User: The target is the replication/maintenance protein RepL from Enterobacterales.

Target sequence: MDFKNKNNQNEIHGTQREIAKEESVGVATVARVFKALKDNGYLKQKRSGTYLLNPSVIHYGGVGNRLTILRVWNDLI

Starting minibinder: PKKKIINDLISKKIPTIIKIAKERGMSARDVIREVLRAASEVEAEVEAQGGGAEVDAEAERLIAEDEEADQ

Co-folded model of the target and the binder:
Amino acid sequence: MDFKNKNNQNEIHGTQREIAKEESVGVATVARVFKALKDNGYLKQKRSGTYLLNPSVIHYGGVGNRLTILRVWNDLI
Amino acid sequence: PKKKIINDLISKKIPTIIKIAKERGMSARDVIREVLRAASEVEAEVEAQGGGAEVDAEAERLIAEDEEADQ
Repeated sequence: MDFKNKNNQNEIHGTQREIAKEESVGVATVARVFKALKDNGYLKQKRSGTYLLNPSVIHYGGVGNRLTILRVWNDLI
Repeated sequence: PKKKIINDLISKKIPTIIKIAKERGMSARDVIREVLRAASEVEAEVEAQGGGAEVDAEAERLIAEDEEADQ
């Protein structure tokens, strides 16, 4: 396999509106939570509909996978 | 004001939720779900004091920014 695509367990998929619908919470609640997570360094947006949890804070898998995700994390705004 | 109180209370709960998530091997989505549950509890407490409407306007702005972030 040319790609190790099994390693994006830190990704959260869905726009904030989609997540609000799926979780049965208000859109404002999701926006507030995502802002709090971003402001405290736990979350970054990777693209529309995709967010990444900070791999230094919580990680799923081995050390090599964490370093790969951390490089992606560090390149995000 | 009430927006700062809500944000501060949510922010205080996040480290505990993350600690539990690590201990239990919770998925990334389960972490989001638990933080959303904690935020809903904070909002219910503050809503008894009339604070929800102002945050809704900012919430729409924040969502719009994310929706425009990647073309």

All structures and binding effects here are model predictions, not experimental findings.

Does the binder swap p.Asn7Asp leave the target more firmly bound?

Reply: No, just as firmly in the prediction, so the start remains the baseline. In helix 1, Asn7 only grazes target Arg32. The negatively charged Asp7 forms a salt bridge with it, but binder Val55 loses contact with that arginine, possibly offsetting the gain.

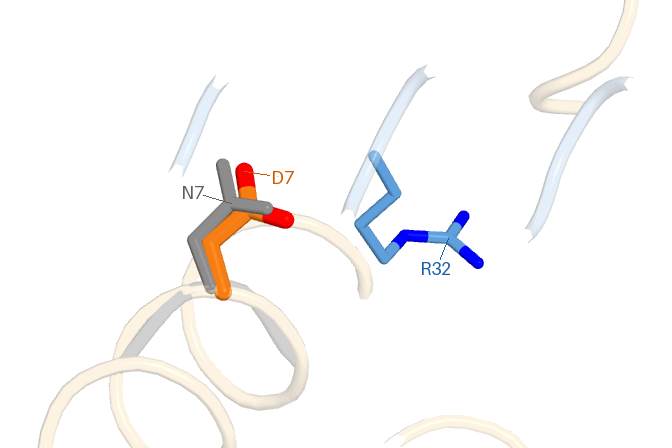
The p.Asn7Asp swap beside target Arg32, with the old side chain gray, the new one orange and the target blue. These views use one predicted model apiece and draw its polar contacts as dashes; a bond that most other predictions lack is treated as absent in the text.

User: What's the likely effect of p.Asp70Asn?

Reply: Likely no real change, so the baseline stays. In the binder's tail, Asp70 skims target Lys46, Arg47 and Ser48, and Asn70 skims only Ser48. So peripheral a charge seems dispensable.

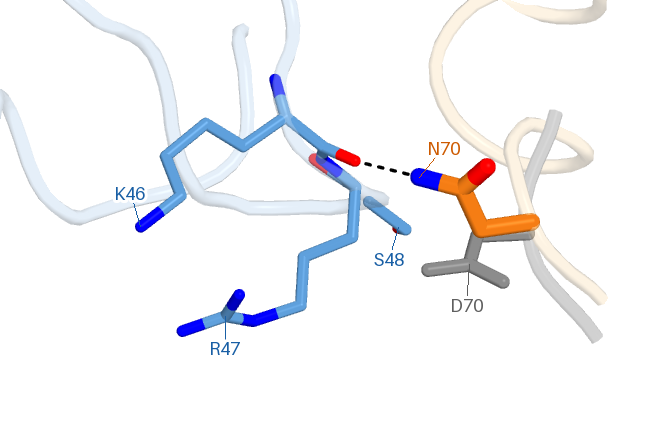
The p.Asp70Asn swap near target Lys46, Arg47 and Ser48.

User: Is the design with p.Leu36Ala, p.Glu58Asn and p.Ile63Asp stronger or weaker than the baseline?

Reply: Neither; predicted binding is equivalent, and none is kept. In helix 2, Ala36 gives up leucine's packing against target Glu23, Val25, Thr29, Val30 and Val33. In helix 3, Asp63 trades contacts with target Gln16, Val27 and Ala31 for a salt bridge to Arg17. Binder position 58 makes no lasting contact either way.

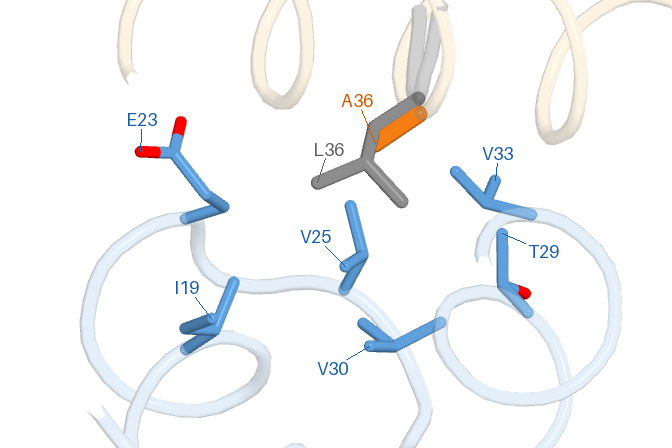
The p.Leu36Ala swap among target Val25, Val30 and Val33.

User: Does p.Ala21Gly reduce the binder's hold?

Reply: No, the modelled hold is unaffected, and the baseline stands. Ala21 in helix 1 only brushes target Ile58, so removing its methyl group sacrifices little contact.

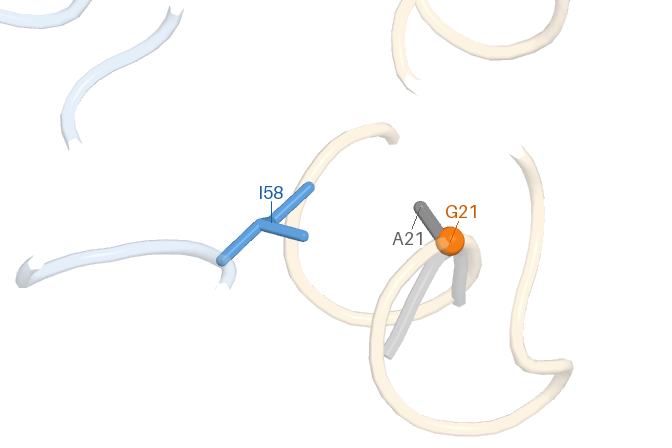
The p.Ala21Gly swap near target Ile58.

User: Is the binder improved by p.Leu36Ala alone?

Reply: It appears not; predicted binding is unchanged, so Leu36 stays. Alanine scarcely reaches target Thr29 and Val33, suggesting that leucine's broad packing brings little net benefit.

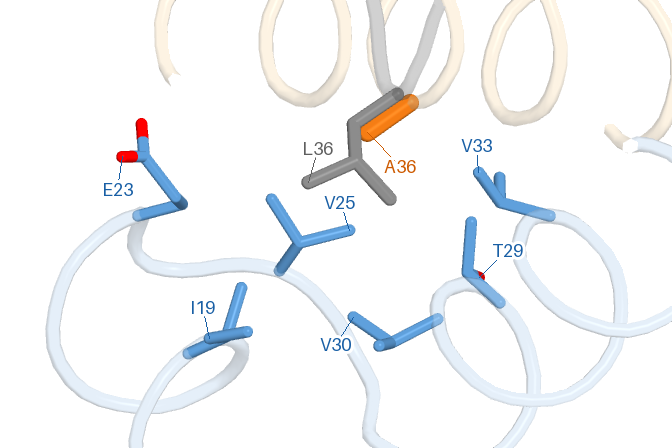
The p.Leu36Ala swap facing target Thr29, Val30 and Val33.

User: Classify p.Val31Ile, p.Asp66Leu and p.Asp70Asn together as affinity-enhancing, affinity-reducing or neutral.

Reply: Affinity-enhancing by prediction, and this becomes the baseline. In helix 2, the longer Ile31 rests against target Ile58, which valine only grazed. In helix 3, Leu66 lies against target Gln16, replacing aspartate's polar bonds to Gln16, Lys38, Gln45 and Tyr51. Nearby, binder Leu62 gains contact with target Ala31 and Arg32, while binder Asn70 has no steady partner. Nonpolar packing may explain the gain, but no single swap can be credited.

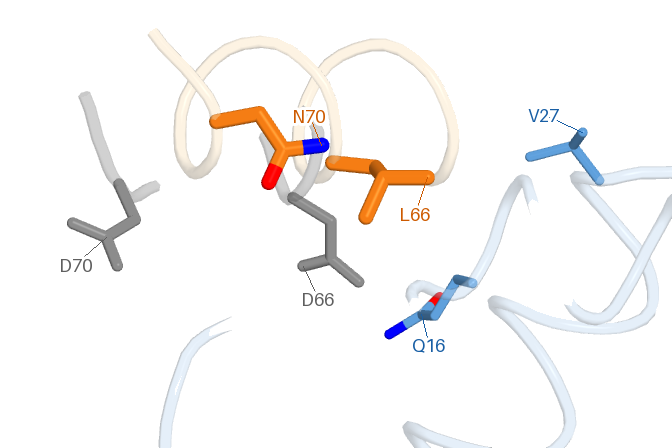
The p.Asp66Leu and p.Asp70Asn swaps with target Gln16 and Val27, the old binder overlaid on the new pose.

User: Do p.Ser11Ile, p.Arg29Tyr and p.Ile31Gln leave the target more firmly bound?

Reply: No, far less firmly in the model, so all are dropped. In helix 1, Ile11 touches target Ala36 but loses serine's hydrogen bond to target Asn40. In helix 2, Tyr29 hydrogen-bonds to target Glu23 but cannot replace arginine's salt bridges to Glu22 and Glu23. Binder Gln31 sets a polar side chain against nonpolar target Ile58. The pose also shifts, and any of these changes could contribute.

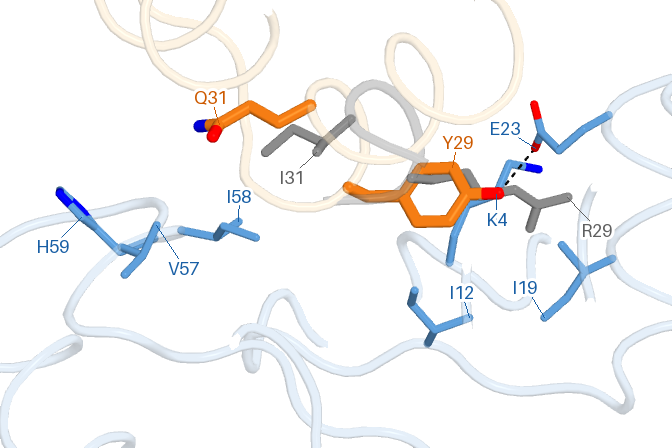
The p.Arg29Tyr and p.Ile31Gln swaps with target Lys4, Ile12, Glu23 and Ile58.

User: What's the likely effect of p.Asn7Ser, p.Ser11Ala and p.Leu36Phe?

Reply: Likely no real change, and the baseline stays. Binder Ser7 remains marginal, Ala11 loses the hydrogen bond to target Asn40, and the larger Phe36 reaches target Ile19 and Phe34. These changes either matter little or cancel out.

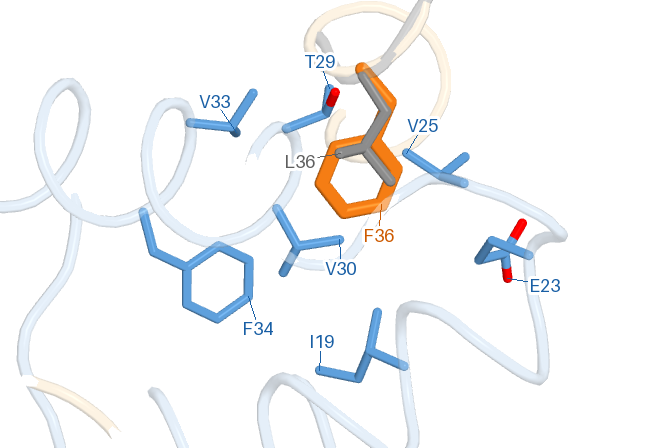
The p.Leu36Phe swap among target Ile19, Val30 and Phe34.

User: Does p.Glu43Asp make a stronger binder or a weaker one?

Reply: A far weaker one, by prediction, so Glu43 stays in helix 2. Aspartate keeps the hydrogen bond to target Thr29 and the salt bridge to Arg32 but, one methylene shorter, packs against neither. Binder Ile10 and Leu62 also lose contact with target Arg32. Reach seems to matter here, beyond charge alone.

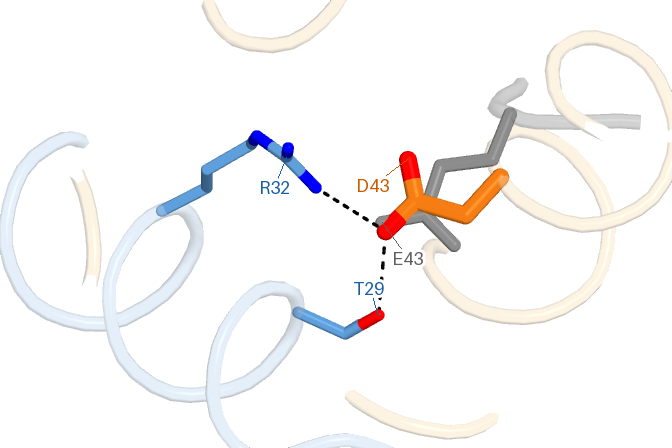
The p.Glu43Asp swap beside target Thr29 and Arg32.

User: Does p.Leu36Ala reduce the hold of the current baseline?

Reply: No, the predicted hold becomes firmer, making this the new baseline. Ala36 again sheds leucine's packing, while binder Ala28 regains contact with target Ile12. The contacts don't clearly explain the gain. Since this swap is neutral in the starting design, its value apparently depends on the surrounding sequence.

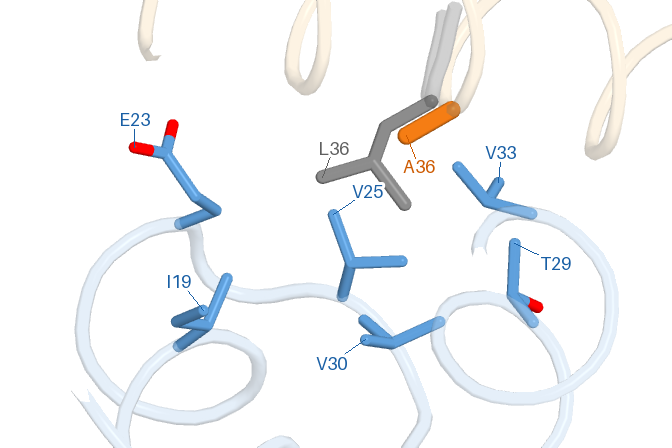
The p.Leu36Ala swap with target Glu23, Val25, Thr29 and Val33.

User: Is the binder improved by p.Lys13Arg, p.Leu66Asp and p.Glu67Asp?

Reply: It appears not; predicted binding worsens, and the baseline stands. Binder position 13 has no steady contact either way, and Asp67 keeps the salt bridge to target Arg17. Asp66 recovers polar bonds to target Gln16, Lys38 and Tyr51, which may not repay the cost of stripping water from its charge, though this design doesn't isolate that swap.

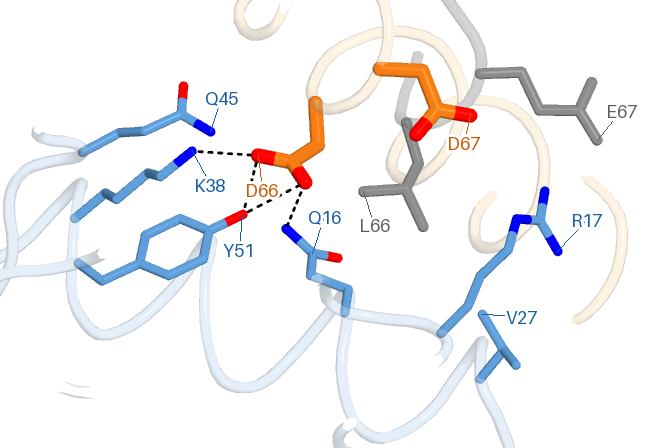
The p.Leu66Asp and p.Glu67Asp swaps with target Gln16, Arg17, Lys38 and Tyr51.

User: How would you classify p.Arg33Ile, p.Ala39Glu and p.Leu66Phe together?

Reply: Strongly affinity-reducing in the model, so none is kept. In helix 2, Ile33 forfeits a salt bridge to target Glu23, and Glu39 presses a charged side chain against target Thr29 and Val33, which alanine only skimmed. Binder Phe66 leaves target Gln16 for a patch including Phe34, Lys38 and Tyr51. The individual effects can't be separated.

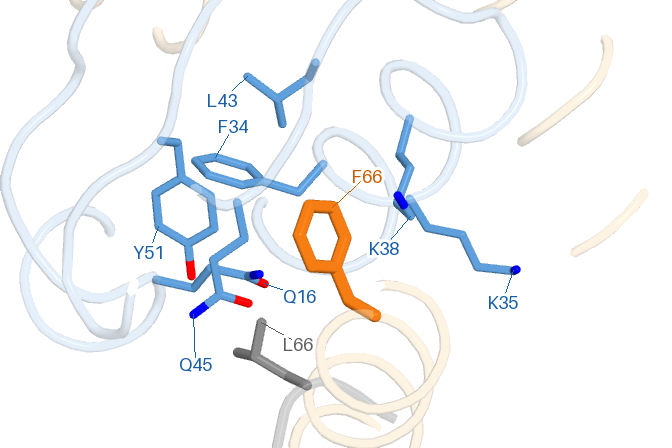
The p.Leu66Phe swap with target Gln16, Phe34, Lys38 and Tyr51, the old binder overlaid on the new pose.

User: Does p.Ala28Pro leave the target more firmly bound?

Reply: No, just as firmly by prediction, so Ala28 stays in helix 2. Proline keeps the contacts with target Ile12 and Leu53 and adds packing against Asn10 and Tyr60. Lacking an amide hydrogen, it loses the backbone hydrogen bond to target Tyr60, perhaps an even trade.

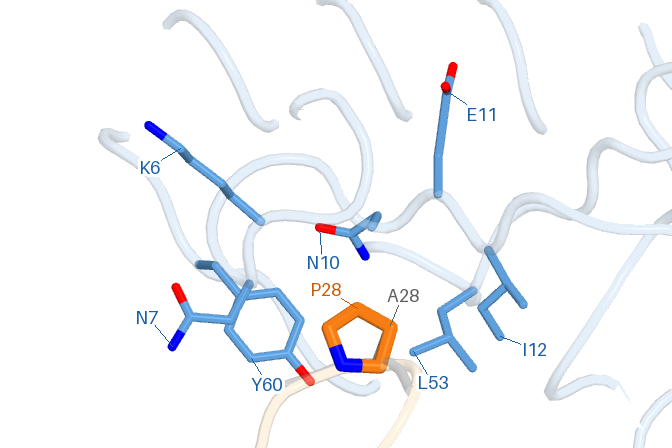
The p.Ala28Pro swap among target Asn10, Ile12, Leu53 and Tyr60.

User: What's the likely effect of p.Ala39Phe?

Reply: A large loss in binding is expected, so Ala39 stays. The ring adds contacts with target Arg32, Val33 and Ala36, but binder Ile6 and Ile10 lose target Arg32, and binder Ile31 loses target Ile58. Bulk here probably disrupts the wider fit.

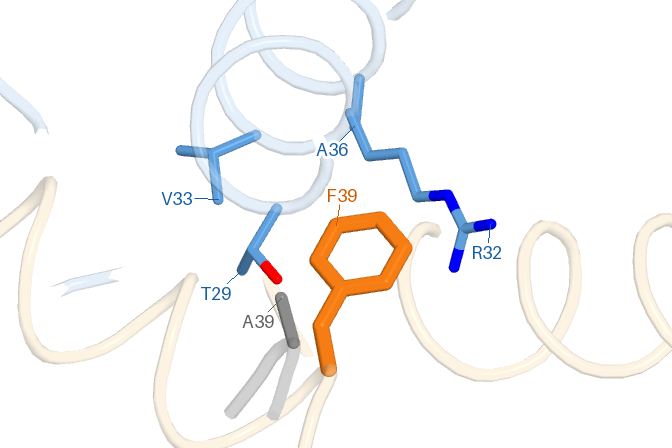
The p.Ala39Phe swap against target Arg32, Val33 and Ala36.

User: Is the design with p.Pro15Arg, p.Glu43Leu and p.Leu66Phe stronger or weaker?

Reply: Far weaker in the prediction, and the baseline stands. Arg15 in helix 1 stays peripheral, while Phe66 exchanges target Gln16 for Phe34 and Tyr51. Binder Leu43 still touches target Thr29 and Arg32 but cannot form glutamate's hydrogen bond or salt bridge. That is a plausible cause, although the other swaps may contribute.

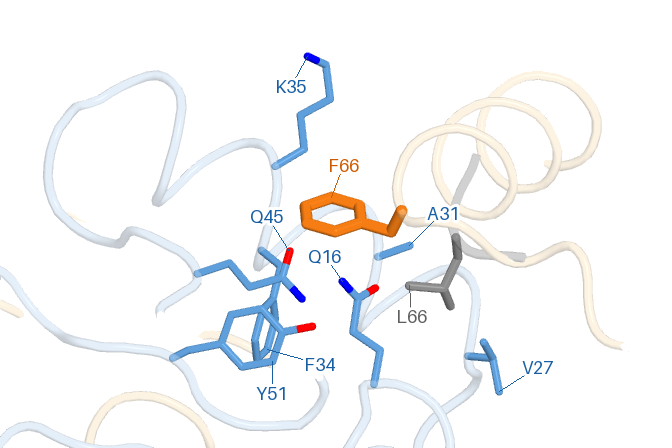
The p.Leu66Phe swap near target Gln16, Phe34 and Tyr51.

User: Do p.Asn7Gly, p.Ile10Met and p.Glu67Asp reduce the hold?

Reply: No, the computed hold is unaffected, and none is kept. In helix 1, Gly7 loses only glancing contacts, and Met10 meets target Ala36 instead of Arg32. Binder Asp67 preserves the salt bridge to target Arg17, so a shorter acid seems tolerable there.

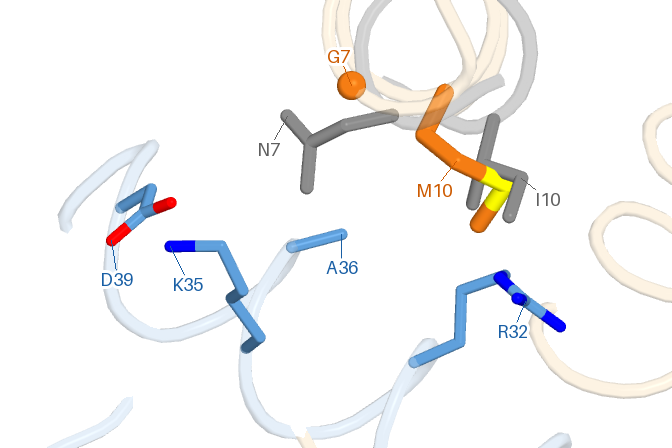
The p.Ile10Met and p.Asn7Gly swaps with target Arg32, Lys35, Ala36 and Asp39.

User: Which design is best overall, and what does this target want?

Reply: The best carries p.Val31Ile, p.Leu36Ala, p.Asp66Leu and p.Asp70Asn, and is predicted to bind far better than the start.

Its sequence: PKKKIINDLISKKIPTIIKIAKERGMSARDIIREVARAASEVEAEVEAQGGGAEVDAEAERLIAELEEANQ

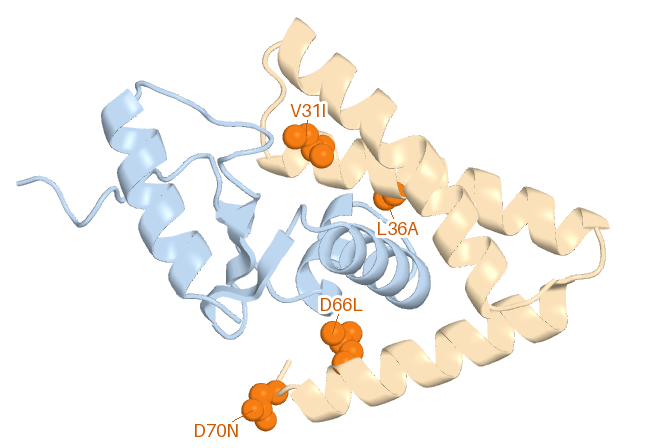
The final complex, with the target pale blue, the binder pale orange and side chains that differ from the start as orange spheres.

The predictions favor a nonpolar core, with binder Ile14 and Ile18 against target Tyr42, and binder Ile31, Ile32 and Val35 against target Ile58, Phe34 and Val33, respectively. Complementary charges surround it: binder Arg29 and Arg33 meet the target's Glu22 and Glu23 patch, and an acid at binder position 67 meets target Arg17. Binder Glu43 appears to need both its length and its acidic group to engage target Thr29 and Arg32.

They also favor alanine at binder position 39, and at 36 once Ile31, Leu66 and Asn70 are present. They argue against shortening Glu43 or adding bulk at 39 and, less certainly because those swaps come in groups, against removing the two arginines or putting aspartate or phenylalanine at 66. Extra contacts alone don't ensure better predicted binding.